Scientist: The target is precorrin methylase from Paracoccus, possibly a single domain of it.

Target sequence: MRVAGIGFRHAATLTSLYDALVRAGQCDAIATSHLKANARIIQDLAQQLGLPLLGVDVRDITTPTRSPHVLRLYHTGSVSEAAALAALAPGGRIVVGRMTSSDHMATAAIAQGDLL

Starting binder: MSKDERAERLLRRLDEIAADPGASPDGDPEANREIGEIWDFLEQAGVDPKYLEEFERKLAQFLF

The predicted pose of the binder on its target:
């Protein structure tokens, strides 16, 4: 089971999200911070792809990427990596590290494991 | 300058950083240093907590 975790800035578009996701690769579900899961662009992405969308708590999750201000704000190193891991049962692992869209508005990472 | 006036100036400075198309949270060391300095000031005792709340809300829109 592969979950794509998605992070995005306010100015991101559907194209931003899709670009980041294509760079990360195939997934069976998408996940993002529960604080952003109601945004139209992430809901449209999930609908366009025909994939489940999971809103998850990204705080306090150890990730391979260690961005300083993300760490200070959320106690995680990457929103996208944390969202992918948070959607999985204990024992999930990152298989594609954080990829960034060409416009620098969105990120995606892939974790593999069992859904909660 | 009062702490409130300085906090208001620093929030405007964050807006300028976030509006710069060349600024990247991971790729611009000067922007990252400056954001950290603004954050440190706003966490000080005597600064109205509303400024830190506003800062974190703005920063969440900039980070991804």
């Amino acid at each position: 089971m592969r979950v794509a975790g998605i992070g995005f800035r306010h100015a991101a578009t559907l194209t931003s999200l899709y670009d980041a996701l294509v760079r990360a690769g195939q997934c069976d579900a998408i996940a993002t911070s529960h604080l952003k899961a109601n945004a139209r662009i992430i809901q449209d992405l999930a609908q366009q792809l025909g994939l489940p969308l999971l809103g998850v708590d990204v705080r306090d999750i150890t990730t391979p990427t260690r961005s300083p201000h993300v760490l200070r704000l959320y106690h995680t190193g990457s929103v996208s990596e944390a969202a992918a891991l948070a959607a999985l049962a204990p024992g999930g692992r990152i298989v594609v590290g954080r990829m960034t869209s060409s416009d620098h508005m969105a990120t995606a990472a892939i974790a593999q494991g069992d859904l909660l | 300058m009062s702490k409130d006036e300085r906090a208001e100036r620093l929030l405007r400075r964050l807006d300028e950083i976030a509006a710069d198309p060349g600024a990247s949270p991971d790729g611009d060391p000067e922007a990252n240093r400056e954001i950290g300095e603004i954050w440190d000031f706003l966490e000080q005792a005597g600064v109205d907590p509303k400024y830190l709340e506003e800062f974190e809300r703005k920063l969440a829109q900039f980070l991804f």

Colleague: All structures and binding outcomes here are computational predictions, and none has been measured.

Scientist: The first trial changes the binder's tryptophan 39 to phenylalanine and phenylalanine 64 to proline. What happens?

Colleague: The calculation disfavors it. Trp39 lies against the target's His69, Arg72 and Leu73, and Phe64 against a patch including Phe8, Met105 and Ala106. Both substitutions shrink those side chains, and no reliable bound arrangement emerges.

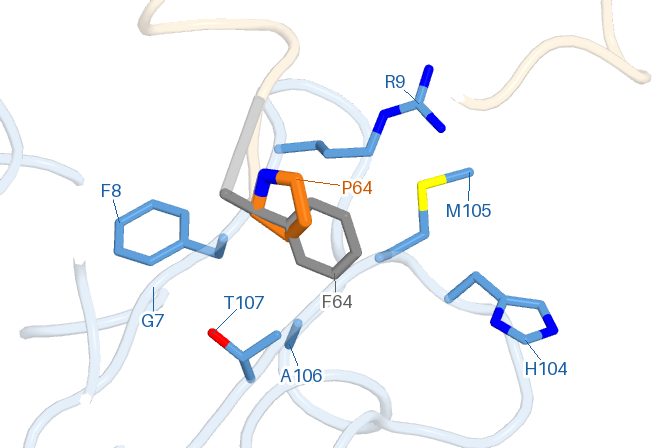
Phenylalanine 64 to proline near the target's Phe8, Met105 and Ala106, with the old side chain gray, the new one orange and target residues blue. Each close-up shows one of several predicted models, with close polar atoms joined by dashes; a bond that most other predictions lack is treated as absent in the text.

Scientist: What about aspartate 40 to phenylalanine with leucine 63 to isoleucine?

Colleague: Weaker binding is predicted. Asp40 forms a salt bridge with the target's Arg72, which phenylalanine cannot do, while isoleucine reshapes a side chain resting on the target's His69 and Val70. The variant's placement is uncertain, and either could be responsible.

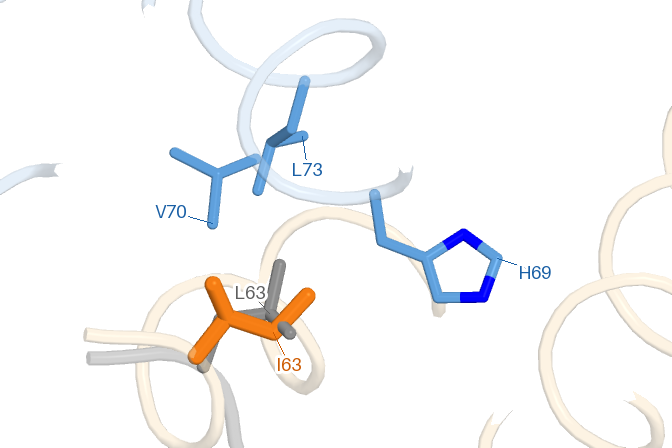
Leucine 63 to isoleucine beside the target's His69, Val70 and Leu73.

Scientist: And alanine 18 to tryptophan with glutamate 43 to proline?

Colleague: This is expected to be a weaker binder, again without a trustworthy position. Ala18 only grazes the target's Arg9, but Glu43 makes another salt bridge to its Arg72. Proline removes that charge and may disturb the binder's second helix.

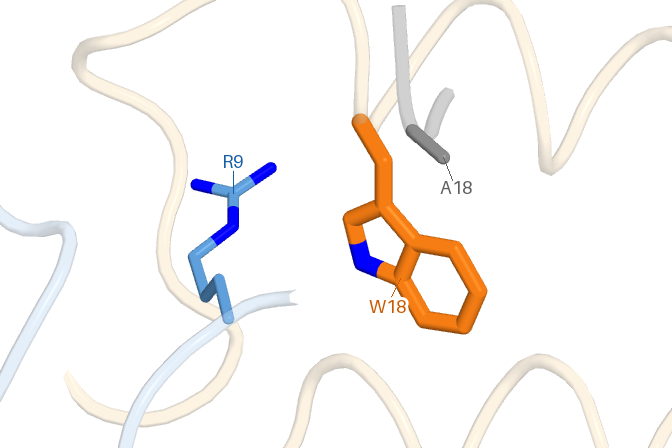
Alanine 18 to tryptophan near the target's Arg9.

Scientist: Next comes proline 25 to glutamine with glutamate 56 to lysine.

Colleague: The pair is predicted to bind far more tightly and becomes the working design. Pro25, in a loop, has no consistent contact, whereas Gln25 brushes the target's Arg9, Val70 and Arg98. Lys56, in the third helix, rests on the target's Leu73 as glutamate does. These contacts hardly explain so large a gain.

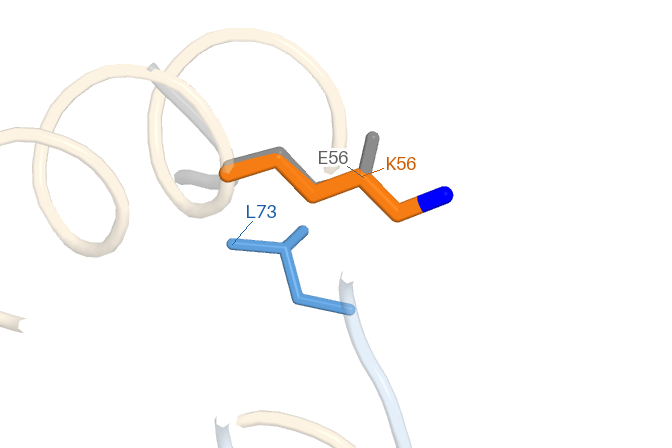
Glutamate 56 to lysine beside the target's Leu73.

Scientist: From there, how about tryptophan 39 to phenylalanine with phenylalanine 64 to alanine?

Colleague: It is strongly disfavored by the calculation, with no dependable binding geometry. Position 39 has less ring surface to offer the target's helix around Arg72, and position 64 loses its ring altogether. Their effects cannot be separated here.

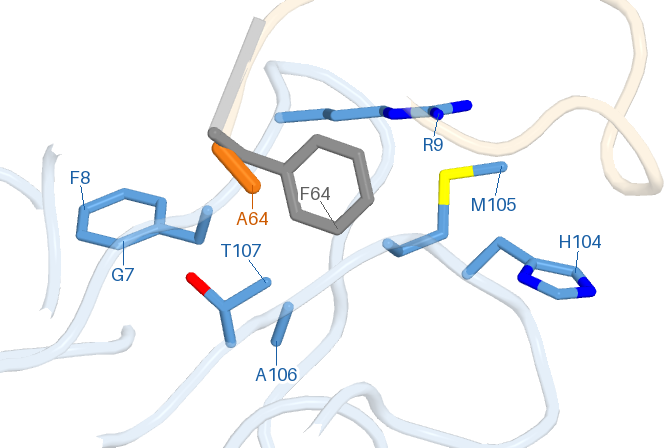
Phenylalanine 64 to alanine near the target's Phe8, Met105 and Ala106.

Scientist: Suppose we take tryptophan 39 to tyrosine and leucine 59 to threonine.

Colleague: Expect a much weaker binder, whose placement is unresolved. Leu59 only skims the target's His69, though threonine could destabilize the binder's helix. Neither smaller aromatic has been favored at 39, suggesting that tryptophan's broad ring matters, but each comes with another substitution.

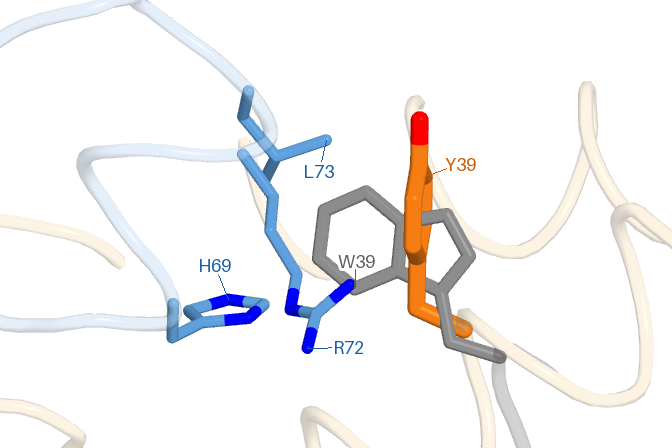
Tryptophan 39 to tyrosine beside the target's His69, Arg72 and Leu73.

Scientist: How does glutamate 43 to tryptophan with phenylalanine 64 to tyrosine fare?

Colleague: Predicted binding is far weaker, and no convincing complex forms. Tryptophan forfeits the salt bridge to the target's Arg72. Tyrosine adds a hydroxyl where Phe64 nestles against the target's Phe8 and Ala106, possibly a poor place for one.

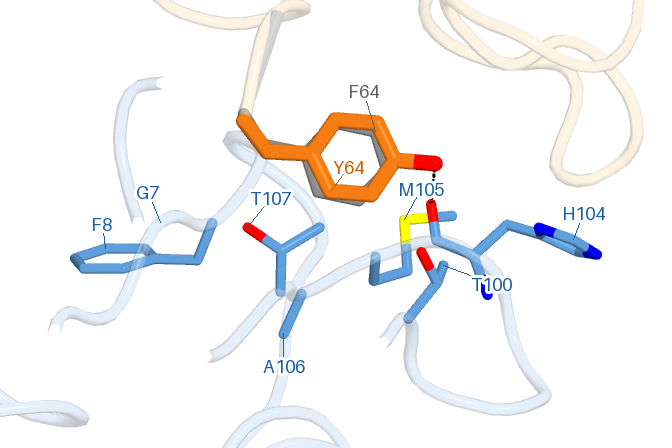
Phenylalanine 64 to tyrosine near the target's Phe8, Thr100, Met105 and Ala106.

Scientist: And glycine 36 to alanine with leucine 59 to phenylalanine?

Colleague: The calculation heavily disfavors them and cannot settle on a placement. Both original residues lightly touch the target's His69, and Gly36 also its Arg72. Larger side chains may crowd that helix.

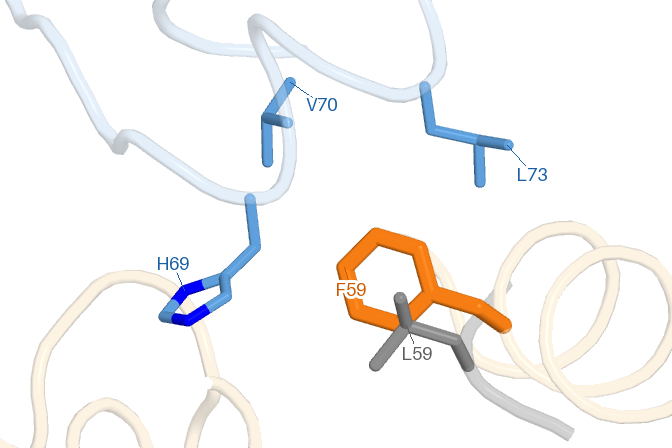
Leucine 59 to phenylalanine near the target's His69, Val70 and Leu73.

Scientist: What of glutamine 61 to serine with phenylalanine 62 to glutamine?

Colleague: That variant is predicted to bind more weakly. The hydrogen bonds survive, from 61 to the backbone of the target's His10 and from the backbone of 62 to its Arg9, but packing at both sites is absent. Losing the phenyl ring against arginine's long side chain is a plausible cost.

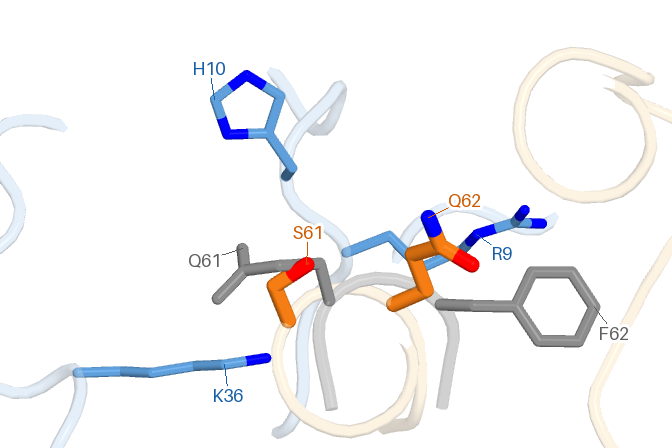
Glutamine 61 to serine and phenylalanine 62 to glutamine near the target's Arg9, His10 and Lys36.

Scientist: Now consider aspartate 26 to arginine with lysine 56 to glutamine.

Colleague: A much weaker binder is expected. Asp26 hydrogen-bonds to the target's Ser67 and pairs with its Arg98. Arginine loses both, probably repelled by the like charge, and merely grazes the target's His104. The binder's Phe64 also leaves the target's Thr100, while Gln56 keeps the Leu73 contact.

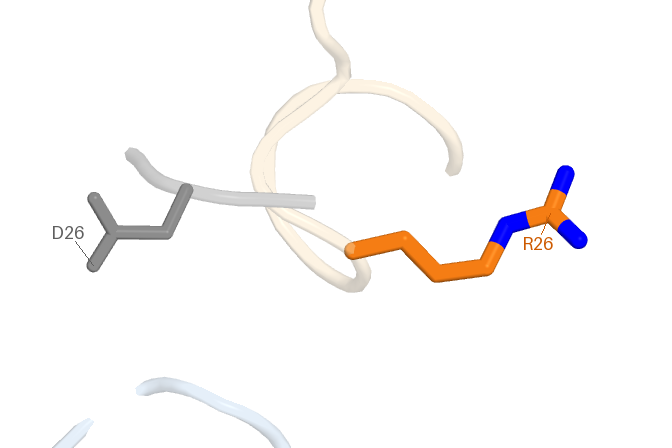
Aspartate 26 to arginine, with the old binder laid onto the new pose and no target residue close enough to draw.

Scientist: What about leucine 63 to valine with phenylalanine 64 to alanine?

Colleague: Tighter binding is predicted, so this becomes the working design. Val63 trades the target's His69 for Leu73, keeps Val70, and gains a backbone hydrogen bond to Lys36. Ala64 covers less, retaining the target's Phe8 and Ala106, but adds a backbone hydrogen bond to Thr107. The binder's Leu59 now sits against His69 and Leu73. Smaller residues may let the tail settle closer. Ala64 is disfavored alongside Phe39, so its partner evidently matters.

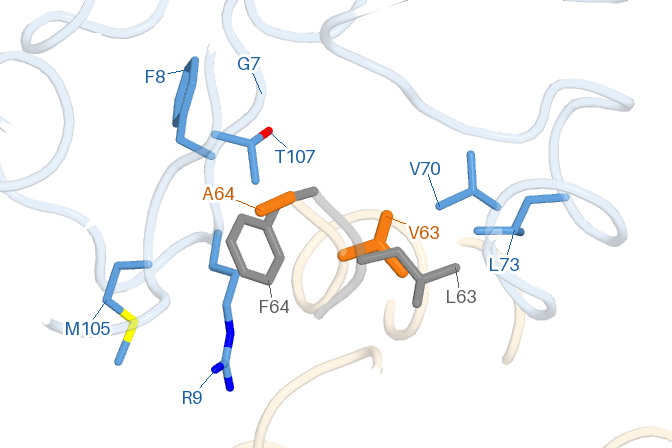
Leucine 63 to valine and phenylalanine 64 to alanine near the target's Phe8, Val70, Leu73 and Thr107.

Scientist: Then isoleucine 35 to valine with glutamine 61 to glycine?

Colleague: Predicted binding is essentially unchanged, and the working design stays. Val35 still meets the target's His69, and Gly61 keeps the backbone bond to its His10, which needs no side chain. The binder's Ala23 loses a backbone hydrogen bond to the target's Arg9.

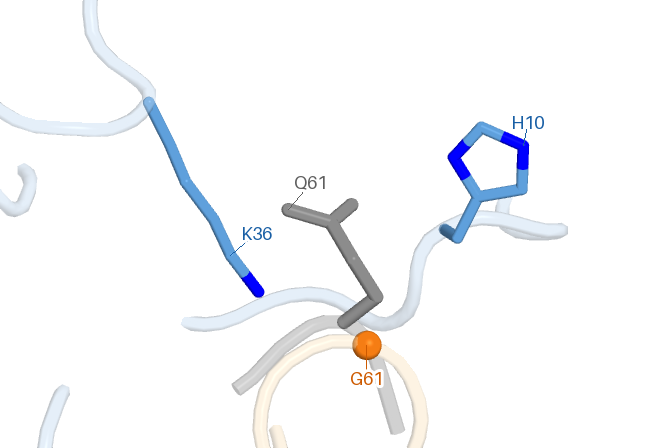
Glutamine 61 to glycine near the target's His10 and Lys36.

Scientist: And alanine 18 to methionine with glutamine 61 to glycine?

Colleague: This combination is favored by the calculation and becomes the working design. Gly61 again preserves the bond to the target's His10. In the first helix, Ala18 by now has a backbone hydrogen bond to the target's Arg9, whereas Met18 only brushes it. The contacts leave the gain unexplained.

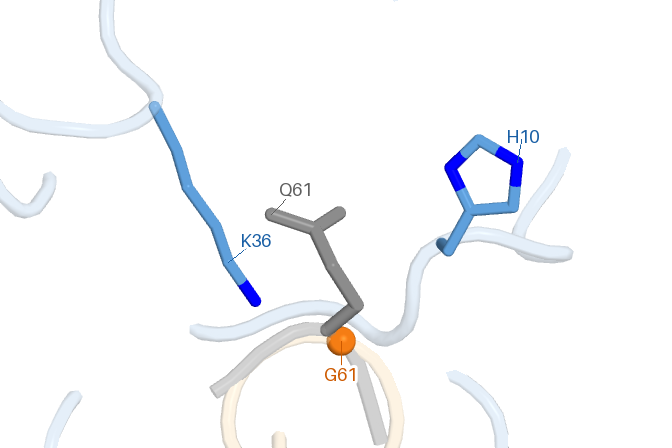
Glutamine 61 to glycine beside the target's His10 and Lys36.

Scientist: How about alanine 60 to proline with phenylalanine 62 to tyrosine?

Colleague: It is predicted to bind far more weakly, with no credible placement. The backbones of Ala60 and Phe62 bond to the target's Lys36 and Arg9, respectively. Proline may distort this helical stretch, and tyrosine's hydroxyl may fit poorly where the ring meets Arg9.

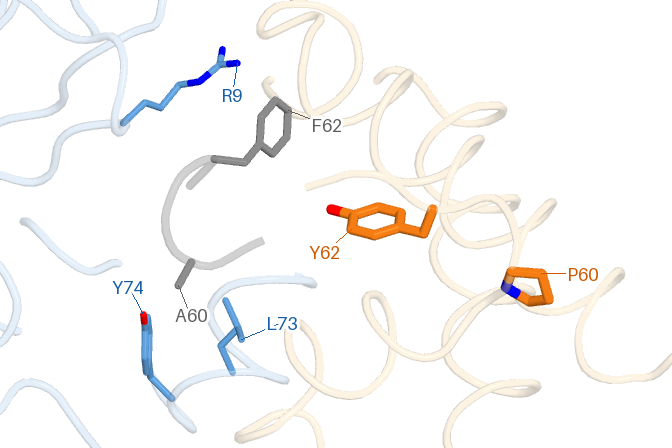
Alanine 60 to proline and phenylalanine 62 to tyrosine, laid onto the earlier design's pose near the target's Arg9, Leu73 and Tyr74.

Scientist: What follows from aspartate 26 to methionine with leucine 59 to phenylalanine?

Colleague: The calculation disfavors it. Met26 lies against the target's Arg98 and Thr100, but loses the salt bridge and the Ser67 hydrogen bond. Phe59 keeps the target's His69 but loses Leu73, and the binder's Val63 comes away from Val70 and Leu73. Both losses could contribute.

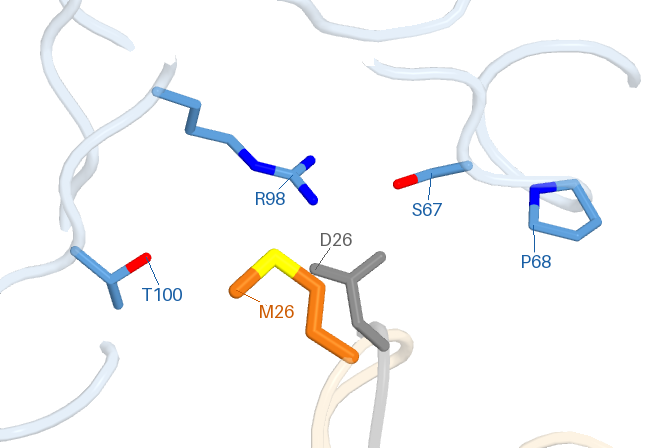
Aspartate 26 to methionine near the target's Ser67, Arg98 and Thr100.

Scientist: And glycine 61 to glutamine with alanine 64 to proline?

Colleague: That is expected to be a far weaker binder, with no reliable bound position. Gly61 bonds to the target's His10, as glutamine does in earlier designs, so proline is the likelier cause. Its rigid backbone, lacking an amide hydrogen, could disrupt Ala64's bond to the target's Thr107.

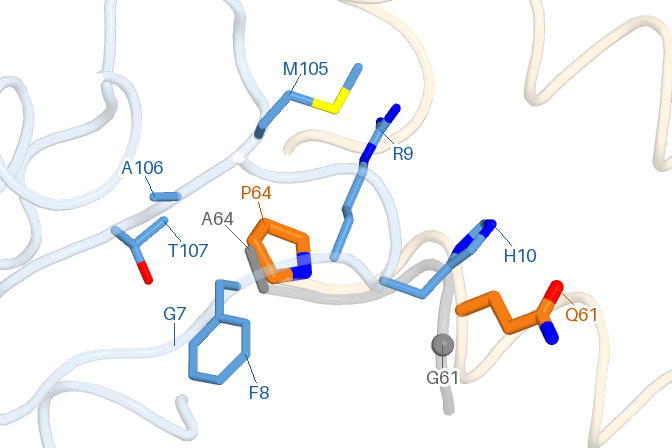
Glycine 61 to glutamine and alanine 64 to proline near the target's Phe8, His10 and Thr107.

Scientist: Which design is best overall?

Colleague: The one carrying Met18, Gln25, Lys56, Gly61, Val63 and Ala64. It is predicted to bind far more tightly than the start, with a confidently modelled interface.

Final binder: MSKDERAERLLRRLDEIMADPGASQDGDPEANREIGEIWDFLEQAGVDPKYLEEFKRKLAGFVA

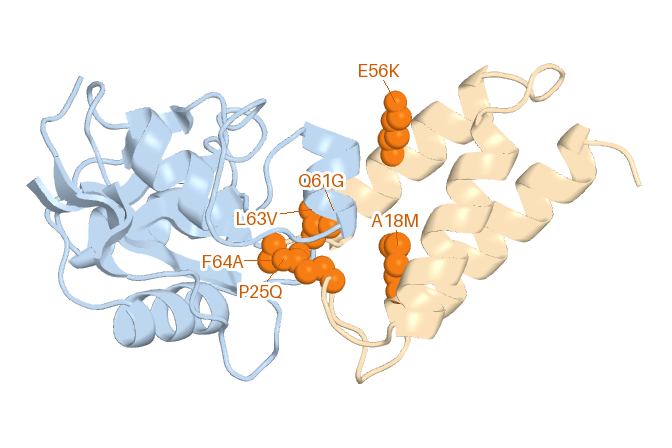
The final complex, with the target pale blue, the binder pale orange and side chains that differ from the start as orange spheres.

Scientist: So what does this target want from a binder?

Colleague: The predictions favor acidic residues facing its arginines: the binder's Asp26 at Arg98, and Asp40 and Glu43 at Arg72. The target's helix from His69 to Leu73 takes a hydrogen bond from Asn32 and packing from Ile35, the broad Trp39, Lys56, Leu59 and Val63. The binder's residues 60 to 64 supply backbone hydrogen bonds to the target's Arg9, His10, Lys36 and Thr107, with Phe62's ring against Arg9 and small side chains favored together at 63 and 64.

The calculations argue against removing those acids, shrinking Trp39, replacing Phe62, enlarging Leu59, or placing proline at 43, 60 or 64. Because every trial pairs substitutions, these position-by-position preferences remain inferences.